User: What chemical problem does this site pose for a binder?

Model: The target, a response regulatory domain-containing protein from Mesorhizobium, presents helices and loops where greasy and aromatic side chains lie among charged ones. A binder must cover the former without leaving the latter short of polar partners. All structures and binding effects here are computed, not measured.

User: Here are the sequences.

Target: MVTTVFIVDDHPLLLRGLADLIARDSGYRVIGTALDGRSALTMIRQDLPDVAVINLNMPGFSGLDLAFELGKETPTTRCVMLTAGASQSQLYEVIKAGVAGIVLKEAAIGTLLRCIHRVAAGGHWLPAEIVGEVLGSHSTSALRKTP

Starting binder: DSDEEEDDELKSEFFKFIIKFLQDSSPYDIPGPRALIRFIRRYAANKGIDEEVVQEFIVVFLRLARILYDAFKDEKEEA

Structure prediction before any mutation:
Amino acid sequence: MVTTVFIVDDHPLLLRGLADLIARDSGYRVIGTALDGRSALTMIRQDLPDVAVINLNMPGFSGLDLAFELGKETPTTRCVMLTAGASQSQLYEVIKAGVAGIVLKEAAIGTLLRCIHRVAAGGHWLPAEIVGEVLGSHSTSALRKTP
Amino acid sequence: DSDEEEDDELKSEFFKFIIKFLQDSSPYDIPGPRALIRFIRRYAANKGIDEEVVQEFIVVFLRLARILYDAFKDEKEEA
Repeated sequence: MVTTVFIVDDHPLLLRGLADLIARDSGYRVIGTALDGRSALTMIRQDLPDVAVINLNMPGFSGLDLAFELGKETPTTRCVMLTAGASQSQLYEVIKAGVAGIVLKEAAIGTLLRCIHRVAAGGHWLPAEIVGEVLGSHSTSALRKTP
Repeated sequence: DSDEEEDDELKSEFFKFIIKFLQDSSPYDIPGPRALIRFIRRYAANKGIDEEVVQEFIVVFLRLARILYDAFKDEKEEA
């Protein structure tokens, strides 16, 4: 089975690079792209991709706005939020919206396909810093040694 | 104008609270729903937080706990 992916980013060159990255894996197919959240919402409603990769910070209708609406209208489309950085309040909002994965843009080349794979299988993905912090505390005694 | 910044600060403080709570707990030993709700309500009462926001906090807490539980389980299986 081929997992279908939709990509939303207002940066055209990054959008094309992400599409090319995902298309290298024959298990995945990019079925659409959009440069803004409102166009993306309309197209995703029609195409119903398995996974939507969404840029968090977009002008006007943001990636967070898009994820929230998709969670209400097309819950079978699982969302991955792509961001240059996220404050803790932004992480709160992304989790509240029910997003399945979060990937930092600086780590996207090395991690995005693995994130999409995990999310398409019904799992979740968080930045390594958050996961490592929690798992490190359970792998070692009560003493913390990570930053 | 300052309401939006205070709202962002509240969400950030709550996010830190959840992370700290989960770090001090085991992902396999997450408290049941009643205990989690009691924790959230105690935290909220200390801050004078409206019930509507308490409901949001509960949703976010449960989702984050589930996400971290899945990540912990997958890390163990890969080892």

Each round alters the template, the best design so far. What do the binder substitutions K11S and V60W do?

Model: Predicted affinity falls sharply. Lys11, in the binder's first helix, forms a salt bridge with target Glu93, while Val60, in the third, nestles against target Tyr92, Ile95 and Lys96. The variant has no reliable placement. Serine may be too short, or tryptophan too bulky.

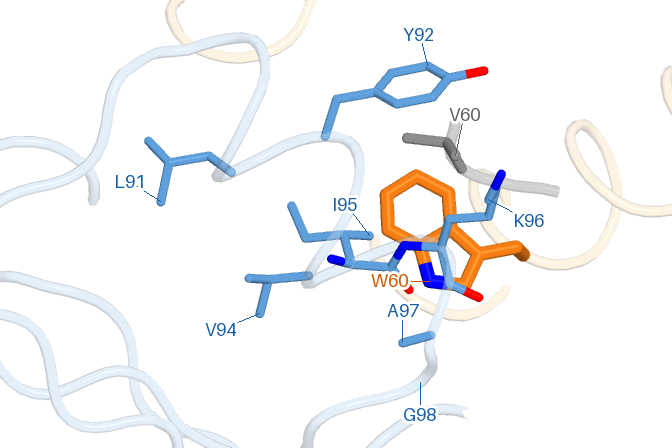
V60W overlaid on the template's pose near Tyr92, Ile95 and Lys96, with the old side chain gray, the new one orange and target residues blue. In every panel, a dashed line is a polar contact in that particular model; the text counts only contacts that most of the models share.

User: What about L22N with D70Y?

Model: The predicted effect is negative. In the template, Leu22's backbone hydrogen-bonds to target His138, and Asp70 to target His124. The variant's position is uncertain, and losing either the greasy leucine or the carboxylate could be responsible.

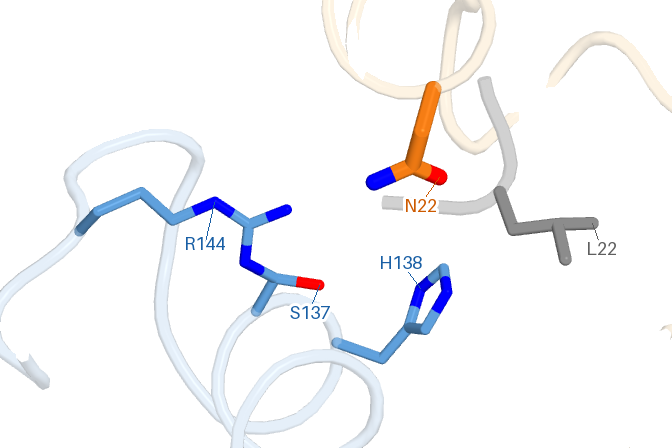
L22N superimposed on the template's pose near Ser137 and His138.

User: And R66Q?

Model: Predicted affinity is essentially unchanged, so the template stays. Neither arginine nor glutamine holds a lasting target contact at this third-helix position. Elsewhere, binder Gln23 meets target Glu133, while the links to target His138 from Leu22 and to target Arg118 from Glu78 disappear.

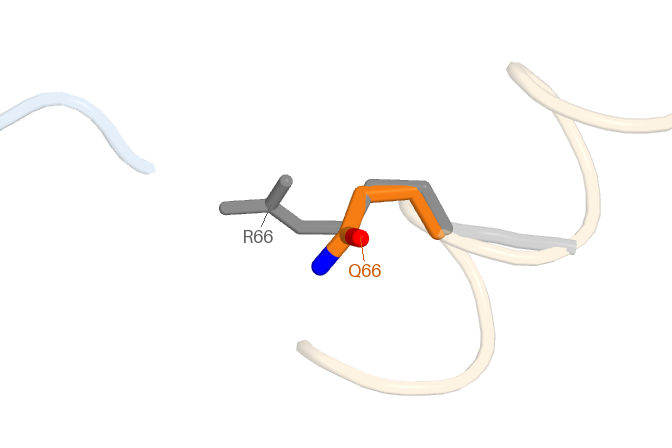
R66Q, with no target residue near enough to draw.

User: How do Q23Y, E56Q, V60I and E75L fare together?

Model: This variant is much less likely to bind, by the model, and its placement is unresolved. Originally, Gln23's backbone bonds to target Ser137 and Glu75 grazes target Leu135. Glu56 hydrogen-bonds to target Tyr92 and pairs with Lys96, a salt bridge glutamine cannot make. That loss, or crowding by Ile60, may contribute.

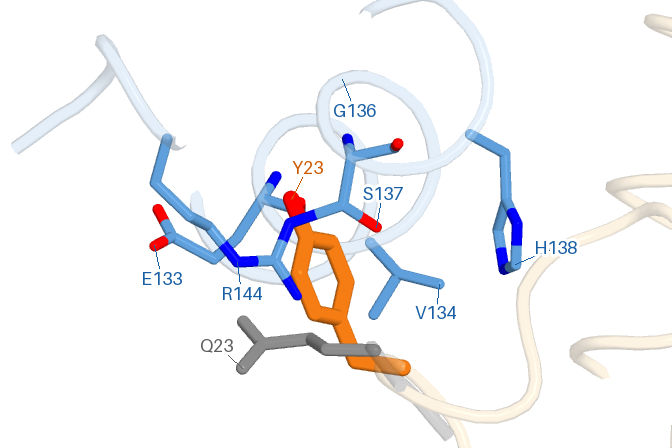
Q23Y overlaid on the template's pose near Ser137 and His138.

User: What happens with F57N alone?

Model: It is predicted to diminish binding greatly. Phe57, in the third helix, rests against target Tyr92, and with asparagine no dependable complex emerges. A small amide probably cannot replace the ring's nonpolar surface, which may also support the binder's fold.

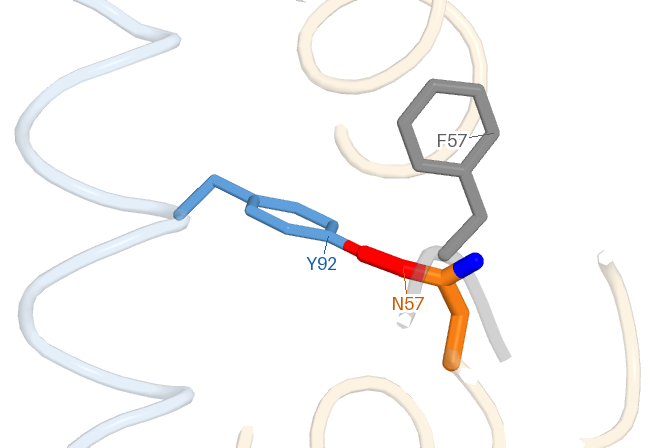
F57N beside target Tyr92.

User: And K16E with I67S?

Model: Predicted affinity is far lower, with no trustworthy arrangement to inspect. Lys16 lies against target Gln88, and Ile67 against target His124 and Leu126. Serine would leave that loop less covered, though the charge reversal could also matter.

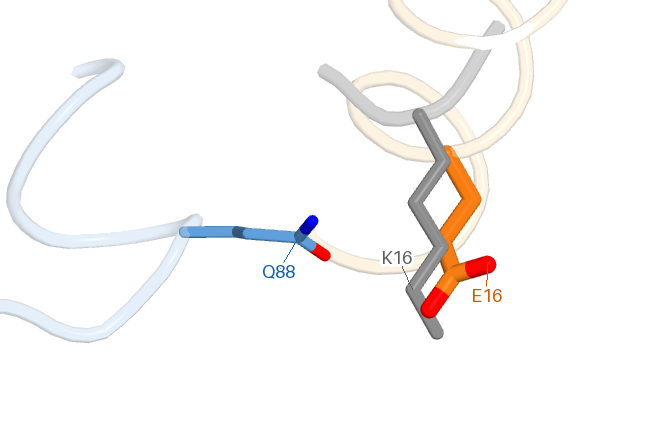
K16E superimposed on the template's pose beside Gln88.

User: What does F15D do?

Model: Predicted affinity drops steeply. Phe15 reaches from the first helix in among target Gln88, Leu91, Tyr92 and Ile95. The variant has no settled placement, plausibly because aspartate brings a charge that is costly to bury in such a greasy patch.

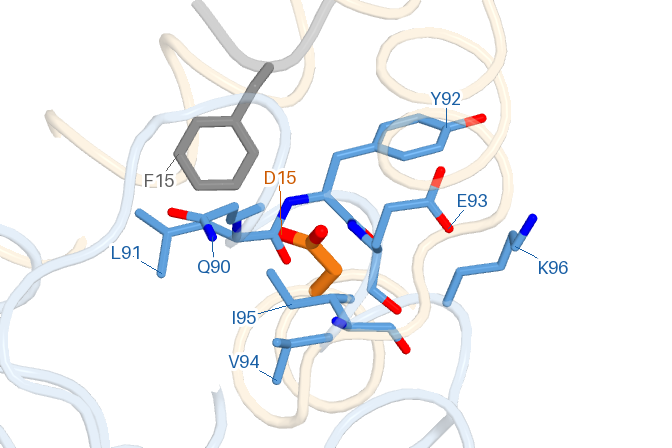
F15D overlaid on the template's pose near Leu91, Tyr92 and Ile95.

User: And K11L?

Model: The binder is less likely to bind, by the model, and its position becomes doubtful. Lys11 touches target Ser89, Tyr92 and Glu93. Leucine removes a positive charge near target Lys96 but cannot bond to Glu93 or Ser89, suggesting that this spot needs a polar group.

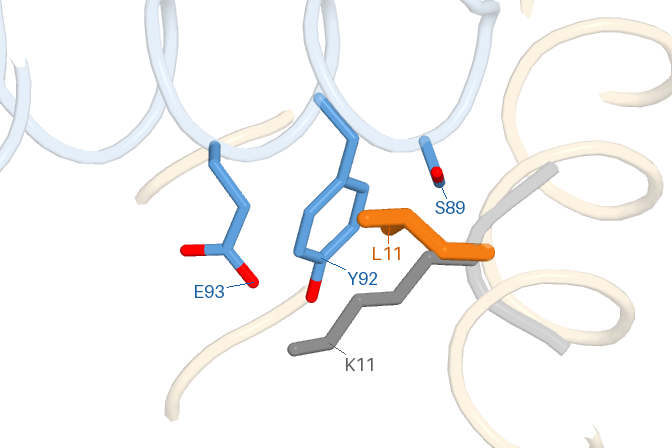
K11L superimposed on the template's pose near Ser89, Tyr92 and Glu93.

User: What about D8L?

Model: The predicted effect is neutral, and the substitution is not kept. Leucine touches target Ser89 just as aspartate does, so this first-helix position seems tolerant. Farther away, binder Asp74 and Glu78 loosen their contact with target Arg118.

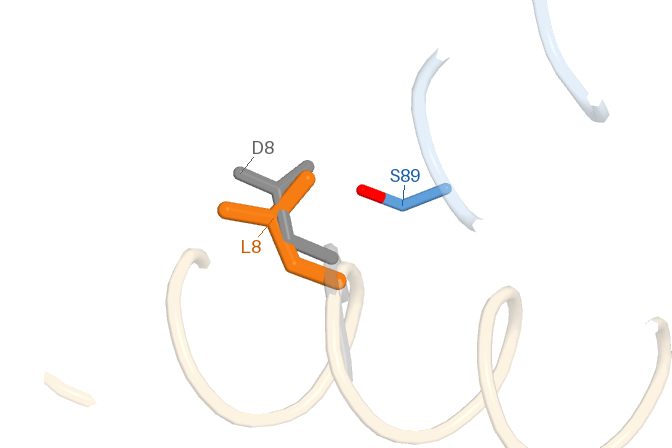
D8L beside target Ser89.

User: How about E56Y and V60Y together?

Model: The pair is predicted to diminish binding severely, and no credible complex results. Both original residues meet target Tyr92 and Lys96. The tyrosines remove Glu56's salt bridge and may overfill Val60's space, but their effects cannot be separated.

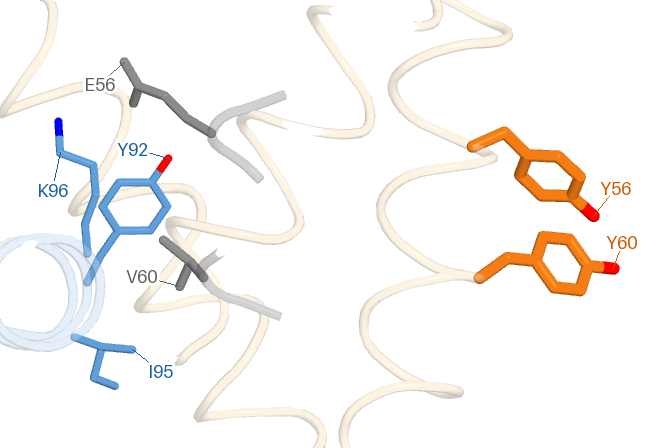
E56Y and V60Y overlaid on the template's pose near Tyr92, Ile95 and Lys96.

User: And F14I, F15M, L64R and A71G?

Model: Predicted affinity is much lower, with the binding geometry undetermined. Phe14 and Phe15 both contact target Tyr92, Leu64 touches target Ile95, and Ala71 has no steady partner. Lost rings, a charge beside Ile95 and a helix-loosening glycine are all possible causes.

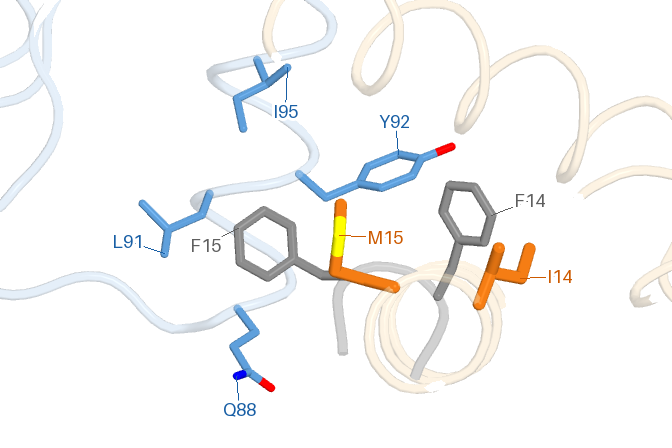
F14I and F15M superimposed on the template's pose near Leu91, Tyr92 and Ile95.

User: What does I67Q do by itself?

Model: Its predicted effect is strongly negative. Ile67 covers target His124 and Leu126, whereas the glutamine variant cannot be placed with confidence. Together with the earlier serine variant, this suggests that the loop wants a nonpolar partner.

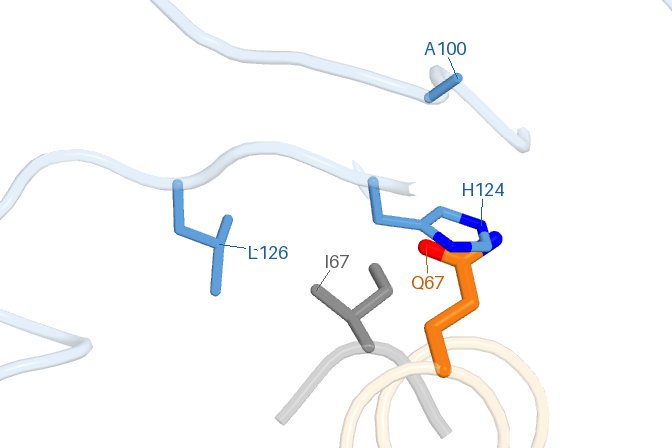
I67Q overlaid on the template's pose near Ala100, His124 and Leu126.

User: What about K11H, I19G, I67M and D70E?

Model: Predicted affinity rises, and this becomes the template. His11 gives up lysine's salt bridge but hydrogen-bonds to target Ser89 and stays against Tyr92. Met67 keeps target His124 and Leu126 and reaches Ile102. The longer Glu70 retains a hydrogen bond to His124, adds one to its backbone and touches Gly123. Position 19 only brushes the target, before and after.

The binder also shifts: Phe15 trades target Ile95 for Val134, and Arg66 meets His124. No single substitution can take the credit.

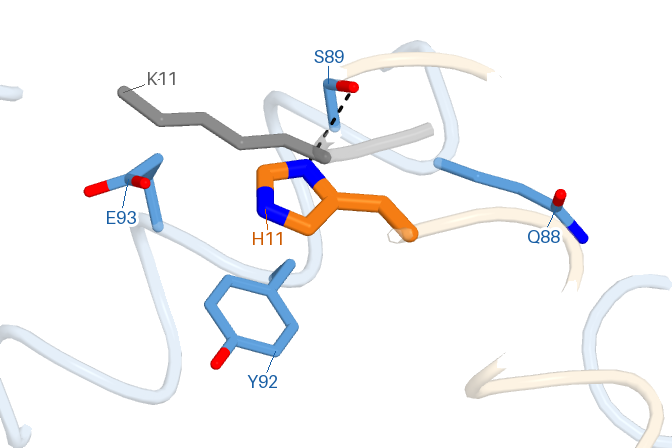
K11H near target Ser89, Tyr92 and Glu93.

User: And L22Y on that template?

Model: It is predicted to boost binding greatly, and it is carried forward. Leucine and tyrosine both lie against target Leu135, but binder Phe72 now joins in. The broader ring may complete a nonpolar cluster there, although the contacts change little for so large a gain.

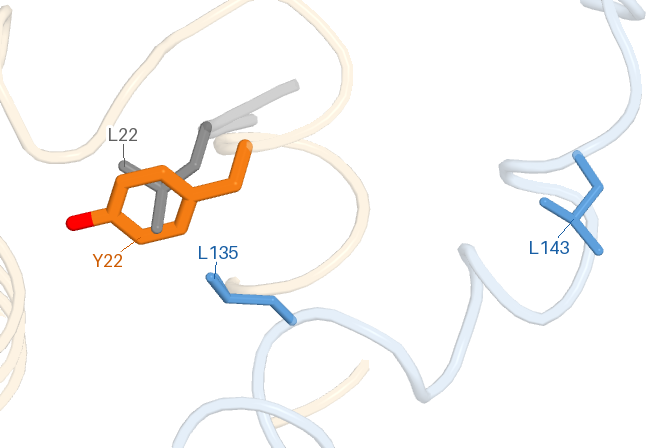
L22Y near target Leu135 and Leu143.

User: How do F15Y, G19M, R66T and D74Q fare?

Model: Predicted affinity falls a long way. Tyr15 keeps target Gln88 and Leu91 but loses Tyr92 and Val134, the latter now touched by Met19. Thr66 scarcely reaches target His124, and Gln74 meets target Arg118 without aspartate's salt bridge. The binder shifts and Tyr22 leaves Leu135, so the cost may be spread across the interface.

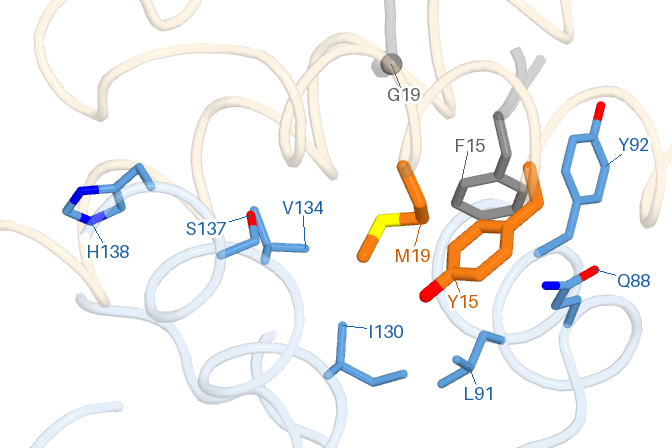
F15Y and G19M near target Leu91, Tyr92 and Val134.

User: And H11M, Q23L, L64Y and E78A?

Model: The design is far less likely to bind, by the model, and has no convincing placement. In the template, His11 hydrogen-bonds to target Ser89 and Glu93, Gln23 touches His138, Leu64 meets Ile95, and Glu78 pairs with Arg114. Methionine and alanine cannot keep those polar bonds, and tyrosine may crowd Ile95.

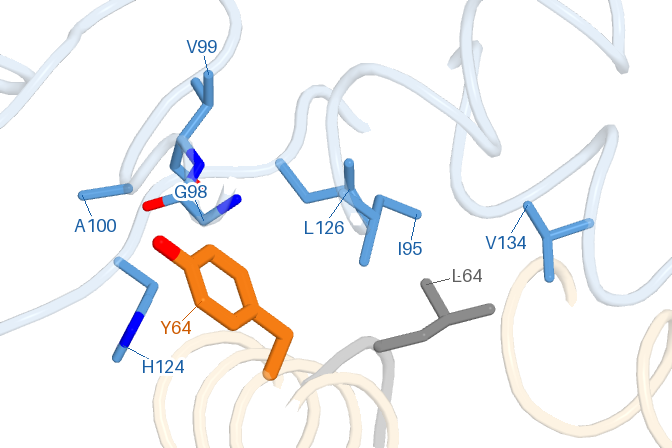
L64Y overlaid on the template's pose near Ile95, Ala100 and Leu126.

User: What about F39A with E75M?

Model: Predicted affinity is higher, and both are kept. Position 39, in the second helix, has no steady target contact with either side chain. Glu75 has none either, and Met75 only skims target Ala128. These contacts do not explain the gain.

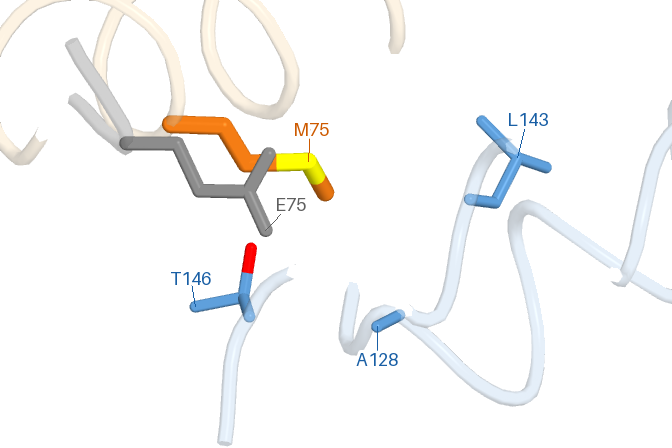
E75M near target Ala128, Leu143 and Thr146.

User: Which design is best overall?

Model: The one just formed, carrying K11H, I19G, L22Y, F39A, I67M, D70E and E75M. Its predicted affinity is far higher than the starting binder's, and its interface is modelled with confidence.

Final binder: DSDEEEDDELHSEFFKFIGKFYQDSSPYDIPGPRALIRAIRRYAANKGIDEEVVQEFIVVFLRLARMLYEAFKDMKEEA

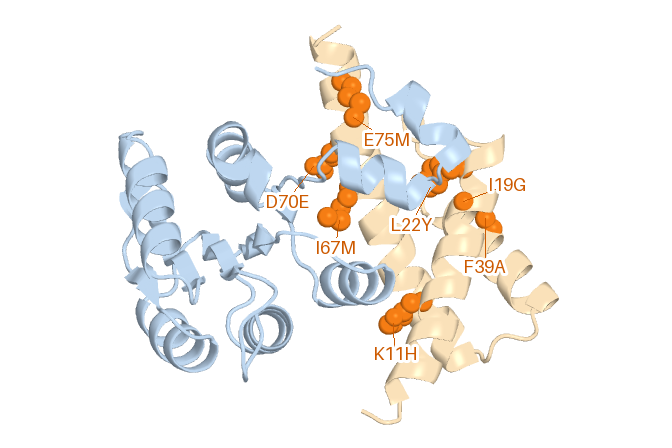
The final complex, with the target pale blue, the binder pale orange and side chains that differ from the start as orange spheres.

User: So what does this target want from a binder?

Model: The predictions favor nonpolar cover over the target's Leu91, Tyr92 and Ile95, supplied by the binder's Phe14, Phe15, Phe57, Val60 and Leu64. They also favor a greasy side chain such as methionine at binder position 67, against target His124 and Leu126, and tyrosine at 22, joining Phe72 on target Leu135.

Around these, the best design places polar partners: His11 for target Ser89 and Glu93, Glu56 for Tyr92 and Lys96, Arg63 for the backbone of Ile95 and Lys96, Glu70 for His124, and Asp74 for Arg118.

Single substitutions argue against aspartate at binder position 15, asparagine at 57, glutamine at 67 and leucine at 11. Enlarging Val60, replacing Glu56, or putting bulk or charge at 64 also looks unfavorable, though that evidence comes only from combined substitutions.